A tryptophan, flanked by a tyrosine, gives this binding site its most distinctive feature: a bulky aromatic patch on a largely helical surface. The target is a Lin1244/Lin1753-like N-terminal domain-containing protein from Phocaeicola vulgatus. All structures here are computed, and each outcome reflects a model's rating of the interface rather than a measurement.

Target sequence: MGRIARKGFEYYRAETDRFRDIKIRKLRKEHSCAGYAIYQYVLNEIYRVEGCYIRFTQDELFDCAEYWNMREEEVLRIINYCTETGLFNAGIWKQYGILTGHSIQIRYVSMCHAAKRKTVIPEEINLLSEEKSSFPVSRAQLPVEAASVPICGSVAVTSVPFTEPSEAPVPLKEGILPEKTGFIPEESVNIPEAYNIKV

Starting minibinder, 87 residues: MSEEDREYVKELLRFLIEEGGYEDFTEEDFEKVLEFFERLSESDSFFDVLSEFPEVTDEQLSLMVQAHMPIREYFARKGRRFGFRRR

Co-folded model of the target and the binder:
Amino acid sequence: MGRIARKGFEYYRAETDRFRDIKIRKLRKEHSCAGYAIYQYVLNEIYRVEGCYIRFTQDELFDCAEYWNMREEEVLRIINYCTETGLFNAGIWKQYGILTGHSIQIRYVSMCHAAKRKTVIPEEINLLSEEKSSFPVSRAQLPVEAASVPICGSVAVTSVPFTEPSEAPVPLKEGILPEKTGFIPEESVNIPEAYNIKV
Amino acid sequence: MSEEDREYVKELLRFLIEEGGYEDFTEEDFEKVLEFFERLSESDSFFDVLSEFPEVTDEQLSLMVQAHMPIREYFARKGRRFGFRRR
């Protein structure tokens, strides 16, 4: 009926093995429940909007942080961590500001096949072209609007709320905090005492 | 939550449990997740409510996170807030 007209999916099946995935366990250890929630939020948006990828610009970062009542810096830190562990592809993230991954694209192809939909993966972000994927899908160019300016290094990488437009996200040493800037003092939901189960 | 809303949440959770392969989910697990959403309907913070629940398993957390977005969308379509600040 209207299924052919949509690019994404209303729902998707979660893998039953996700809790045994070493990358997910690392995420839970490094960023707790919030880390898992952010990862799952992004996955949902990937499958819902385009099916196998999502452009993740400052607007998407704002929406995600507002959804969870978290600081944008913490959300971005979690996303960058996901790319470092391979939950999202780091190269595509840095080059295009797009979140996707090999396993995500594999699942997308499978879901499209089951739903009898045409599968479309832009060539610039296609991670399956080197795999033993039996049937390549329709190829397309990445839409110009989807290849926006990456934000992967646009926020402070430590607990310092700087507005540095840096390309080097790992430069800072710990413990060098400026005086209170008043920008986002303690309303973040990263690892503040507020979530530390103060019962 | 109204009786109608509670039934929607129950049906959604049952669907996600069955389709998501939560094969070892017990009635106790289901009731804990349902109670979480009952509490969340009275709060404005997912993570604050989560901290009230001891010993949340990875599977329980996964279902809580997975169901959260469709439940929030359900209430949004009805013009209601569901434990969160409006955007």

The binder's helix 4 runs along the target from Phe19 and Arg28 to Tyr67, while its helix 3 meets the target's tryptophan, Trp68. Each round makes substitutions in the parent, the best binder so far.

What do p.Tyr22Gln and p.Phe47Lys do?

Prediction: The variant scores far below the parent. Binder Tyr22 hydrogen-bonds to target Arg18, and binder Phe47 rests against target Ala34, Ala37, Trp68 and Met70. The variant cannot be placed reliably. A charge in that greasy patch is a plausible cause, though neither substitution is tested alone.

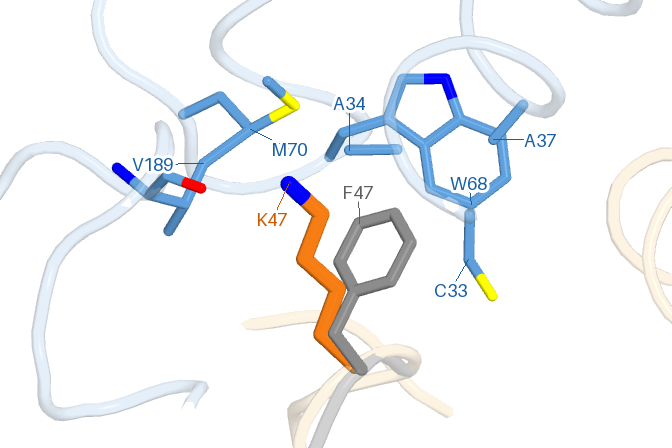
The p.Phe47Lys substitution, overlaid on the parent's pose near target Ala34, Ala37, Trp68 and Met70, with the old side chain gray, the new one orange and target residues blue. In every panel, a dashed line is a polar contact in that particular model; a bond that most other predictions lack is treated as absent in the text.

How do p.Ser62Asp and p.Glu73Ala fare?

Prediction: The pair is beneficial and is carried forward. Binder Asp62 turns serine's hydrogen bond with target Arg18 into a salt bridge, keeping its contacts with target Phe19 and Tyr36. Position 73 makes no lasting contact, so charge pairing is the likelier explanation. The pose also shifts: binder Gly20 replaces Tyr22 in hydrogen-bonding to target Arg18, and binder Gln66 bonds to target Gln40.

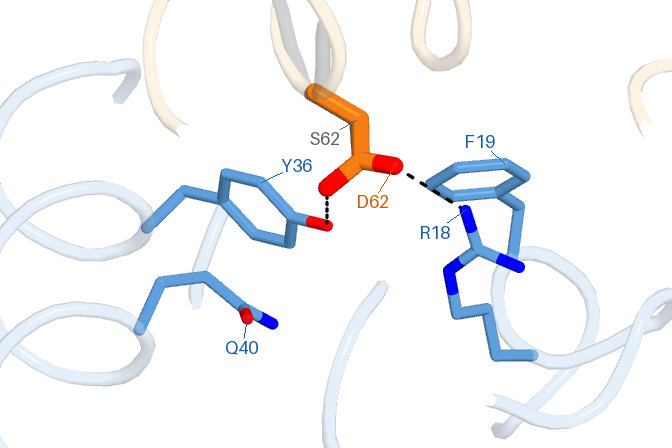
The p.Ser62Asp substitution among target Arg18, Phe19, Tyr36 and Gln40.

What follows from p.Leu61Val and p.His68Lys?

Prediction: The effect is strongly negative. In the parent, Leu61 nestles against target Arg28, Cys33 and Tyr36, while His68 leans on and hydrogen-bonds to target Tyr67. Valine has less reach and lysine has no ring, so either might explain why no dependable pose emerges.

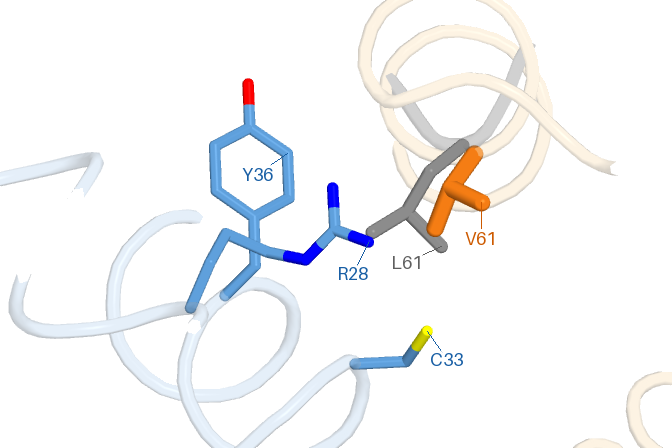
The p.Leu61Val substitution, overlaid on the parent's pose beside target Arg28, Cys33 and Tyr36.

How about p.Glu19Leu, p.Tyr22Trp and p.Phe47Asn?

Prediction: This variant is far inferior by the score. Its placement is uncertain. Binder Glu19 has no stable partner in the parent, and Tyr22 touches target Phe19. A polar replacement for binder Phe47 again suggests that its hydrophobic patch needs covering, but position 22 changes both times too.

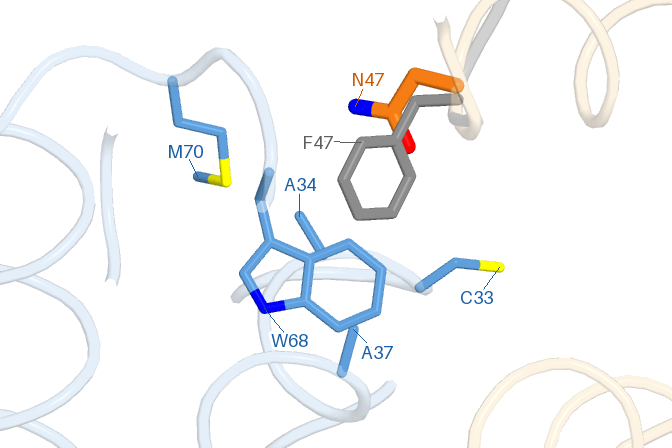
The p.Phe47Asn substitution, overlaid on the parent's pose near target Ala34, Ala37, Trp68 and Met70.

What happens with p.Met69Phe and p.Tyr74His?

Prediction: The variant scores above the parent and replaces it. Binder Met69 engages only target Tyr67 in the outgoing parent, whereas Phe69 spreads across target Gln40, Tyr41, Asn44, Tyr67 and Trp68. A broad ring probably suits this aromatic corner. Position 74 holds no regular contact, though its contribution cannot be excluded.

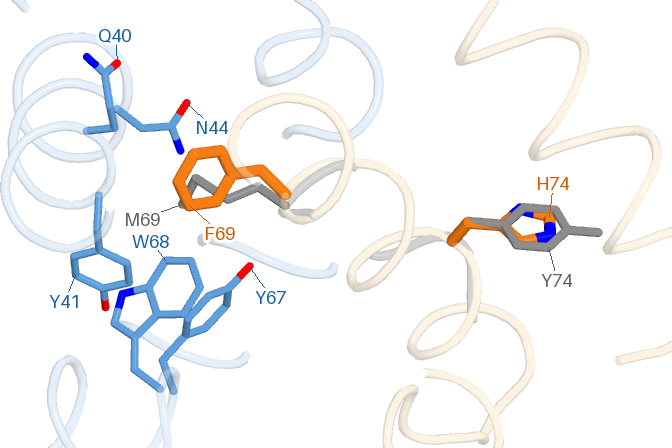
The p.Met69Phe and p.Tyr74His substitutions, with target Gln40, Tyr41, Asn44, Tyr67 and Trp68.

What does p.Pro70Ala do alone?

Prediction: It is beneficial, and Ala70 stays. The binder's proline only grazes target Asn196, and alanine makes no persistent contact, so contacts do not explain the gain. Restoring a backbone NH may steady helix 4 right beside binder Phe69.

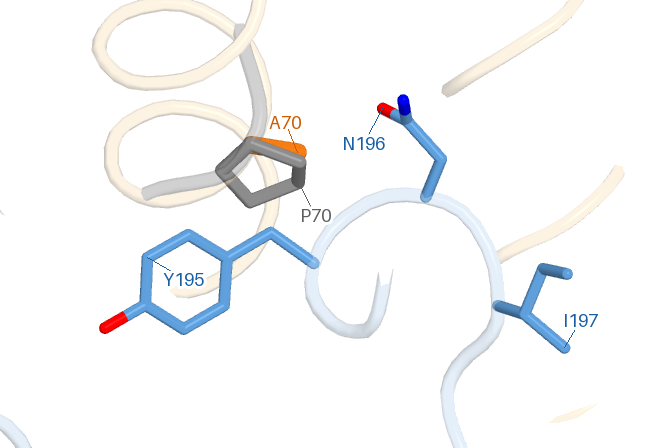
The p.Pro70Ala substitution near target Tyr195, Asn196 and Ile197.

How does p.Arg87Leu fare?

Prediction: The effect is neutral, so the parent stands. Neither arginine nor leucine at the binder's tail engages the target consistently, which probably makes the charge dispensable.

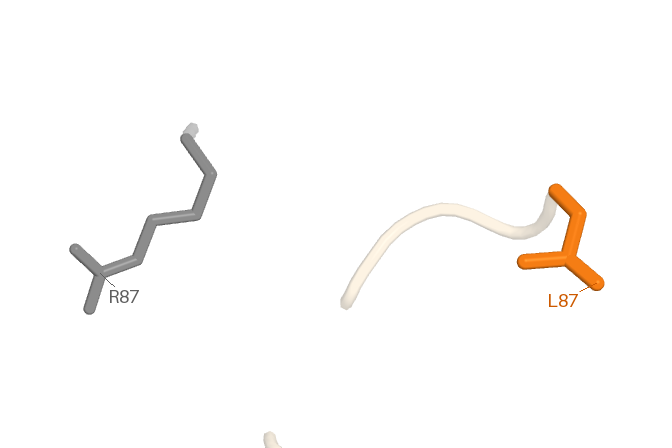
The p.Arg87Leu substitution, with no target residue near enough to draw.

And p.Leu16Arg?

Prediction: It scores about level with the parent and is not kept. Binder Arg16 reaches target Tyr195, where leucine has no regular partner, but this added contact brings no evident benefit.

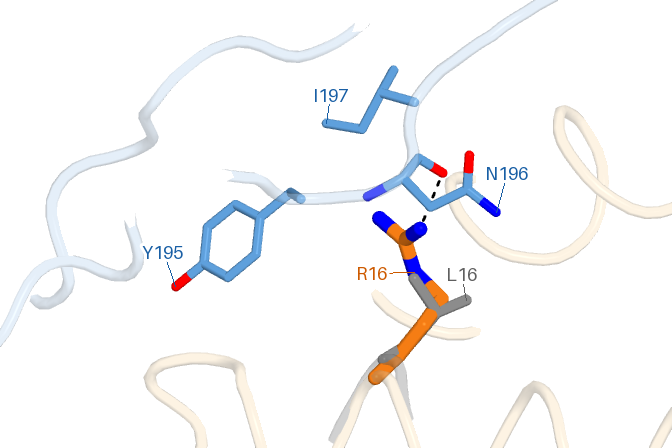
The p.Leu16Arg substitution beside target Tyr195, Asn196 and Ile197.

What comes of p.Gly20Arg, p.Arg72Phe and p.Arg87Lys?

Prediction: Together they are neutral, leaving the parent in place. Binder Arg20 keeps glycine's backbone hydrogen bond to target Arg18 but brings a like charge close to it. Binder Phe72 lies against target Tyr67 as arginine does, and position 87 stays unengaged. Small opposing effects could be hidden here.

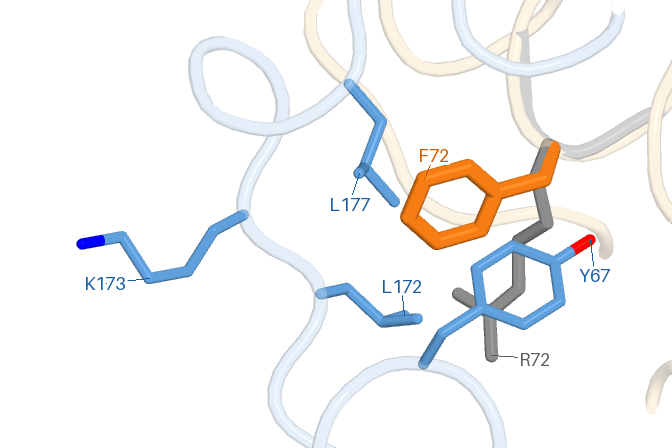
The p.Arg72Phe substitution with target Tyr67, Leu172, Lys173 and Leu177.

What is the effect of p.Leu12Val, p.Glu19Ala and p.Val56Pro?

Prediction: It is positive, and this variant becomes the parent. Binder positions 12 and 19 lack stable contacts before and after. Unlike valine, binder Pro56 touches target Cys33 and accepts a backbone hydrogen bond from target Arg28. Binder Glu55 gains a salt bridge to that arginine, and Phe47 also reaches target Cys33. Proline may hold the loop in a useful shape, though the three substitutions are not separated.

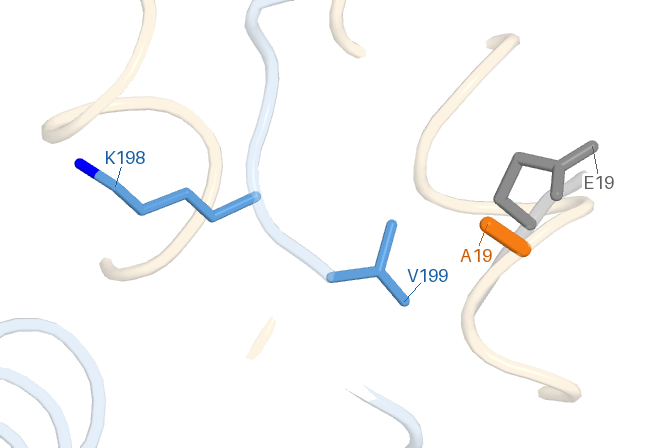
The p.Glu19Ala substitution near target Lys198 and Val199.

Where do p.Phe15Leu and p.Leu61Phe lead?

Prediction: The pair scores below the parent. Binder position 15 gives up only a glancing touch on target Ala194. Binder Phe61 keeps leucine's contacts with target Cys33 and Tyr36 but loses Arg28, as do binder Glu55 and Pro56. Binder Gly20 also lets go of target Arg18. The larger ring may be nudging the binder out of position.

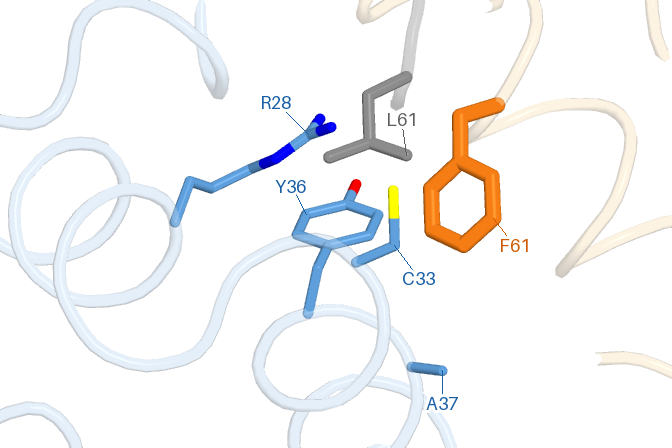
The p.Leu61Phe substitution among target Arg28, Cys33, Tyr36 and Ala37.

What about p.Phe46Trp, p.Glu59Val and p.Phe69Asn?

Prediction: The combination is strongly deleterious. Binder positions 46 and 59 still meet target Trp68 and Phe19, respectively. Binder Asn69, however, trades phenylalanine's broad packing for a hydrogen bond to target Tyr67. Uncovering the aromatic corner seems the likeliest cost, although contacts elsewhere also rearrange.

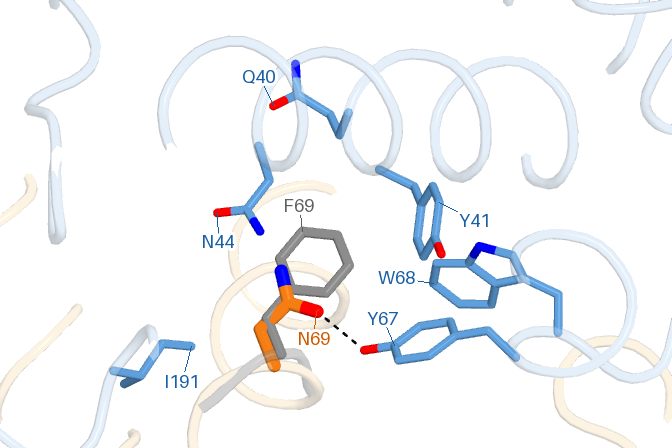
The p.Phe69Asn substitution facing target Gln40, Tyr41, Asn44, Tyr67 and Trp68.

How do p.Tyr8Asn, p.Phe15Leu and p.Asp44Asn compare?

Prediction: They score much like the parent, which is retained. Binder position 8 stays unengaged, while positions 15 and 44 still just brush target Ala194 and Asn69, respectively. Tolerance of Leu15 here points toward p.Leu61Phe as the source of the earlier decline.

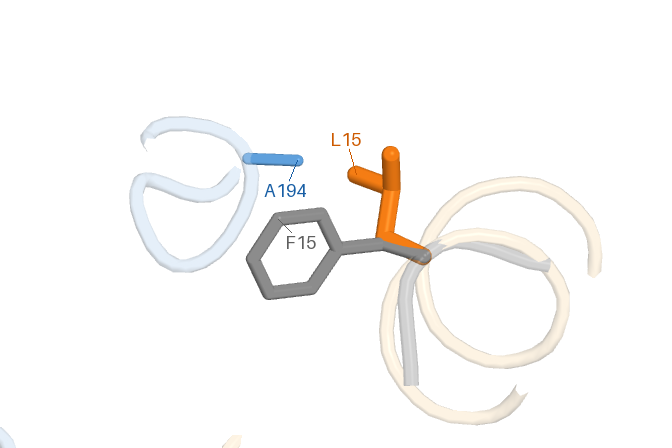
The p.Phe15Leu substitution beside target Ala194.

What do p.Phe15Ile and p.His74Met bring?

Prediction: The effect is neutral, and neither is adopted. Binder Ile15 loses a faint contact with target Ala194, and position 74 has no steady partner either way. Both appear peripheral.

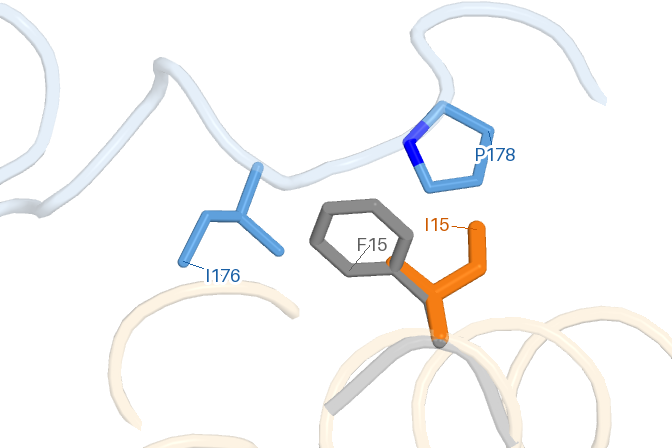
The p.Phe15Ile substitution near target Ile176 and Pro178.

What happens with p.Leu61Phe, p.Asp62Thr and p.Val65Phe?

Prediction: The variant is far inferior by the score. It adopts a different pose, with binder Phe61 again missing target Arg28. Binder Thr62 loses the salt bridge to target Arg18 and only skims target Ala14, Thr16 and Tyr36. Binder Phe65 meets target Tyr36, Ala37 and Trp68, where valine fits against Ala37 and Gln40. Extra bulk and lost charge may both contribute.

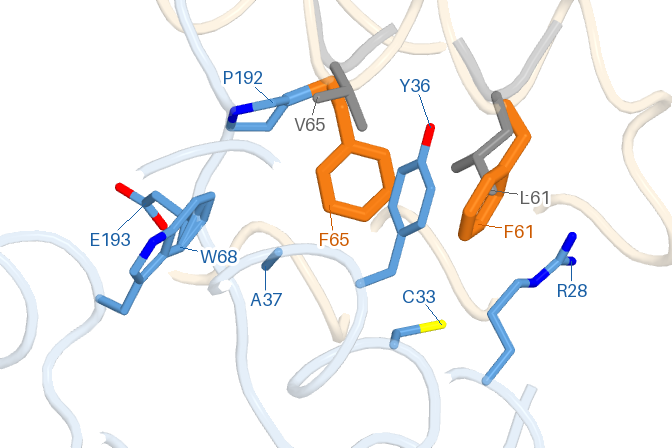
The p.Val65Phe and p.Leu61Phe substitutions, with target Arg28, Cys33, Tyr36, Ala37 and Trp68.

How do p.Thr57Ser and p.Asp58Ser fare?

Prediction: The score is essentially unchanged, and the parent remains. Binder position 57 still grazes target Arg28. Binder Ser58 keeps contact with target Phe19 but drops aspartate's salt bridge to target Arg28, perhaps affordable because binder Glu55 also pairs with that arginine.

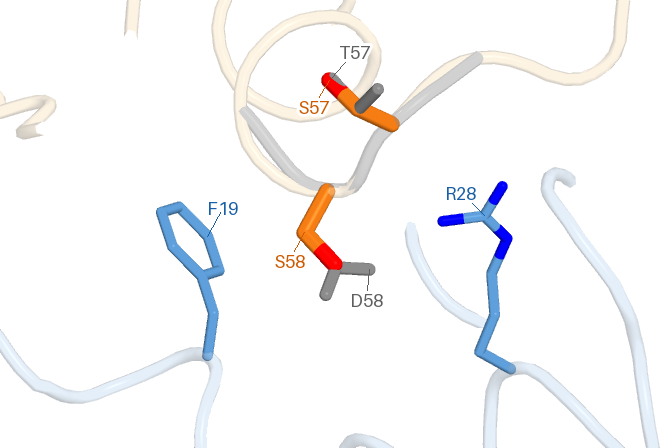
The p.Asp58Ser and p.Thr57Ser substitutions beside target Phe19 and Arg28.

The best design is the parent from round ten, which scores far above the start and has a confidently predicted interface. It carries p.Leu12Val, p.Glu19Ala, p.Val56Pro, p.Ser62Asp, p.Met69Phe, p.Pro70Ala, p.Glu73Ala and p.Tyr74His.

Final sequence: MSEEDREYVKEVLRFLIEAGGYEDFTEEDFEKVLEFFERLSESDSFFDVLSEFPEPTDEQLDLMVQAHFAIRAHFARKGRRFGFRRR

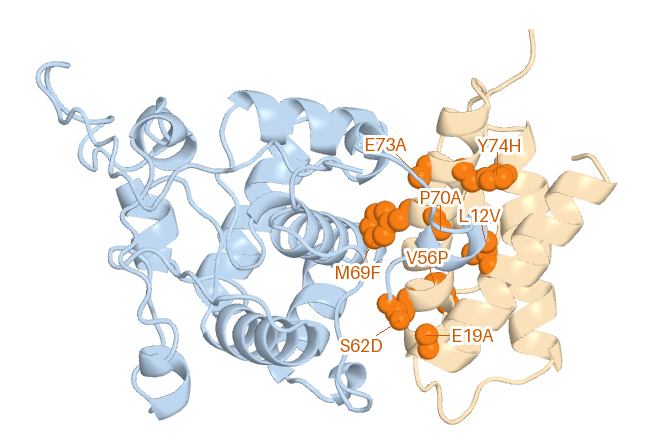
The final complex, with the target pale blue, the binder pale orange and side chains that differ from the start as orange spheres.

The predictions favor a hydrophobic center with charge pairing alongside, though most evidence comes from grouped substitutions. Binder Phe47 covers the patch around target Ala37 and Trp68, and binder Phe69 occupies the corner at target Tyr41 and Tyr67, with binder His68 alongside. Moderately sized aliphatic residues suit binder positions 61 and 65, with leucine and valine preferred, respectively. Target Arg18 favors an aspartate at binder position 62, while target Arg28 is well served by the binder's Glu55 and Pro56 loop.

The modelled results argue against polar residues at binder positions 47 and 69, bulky rings at 61 and 65, and proline at 70. Binder positions 15, 16 and 87 appear to leave more freedom.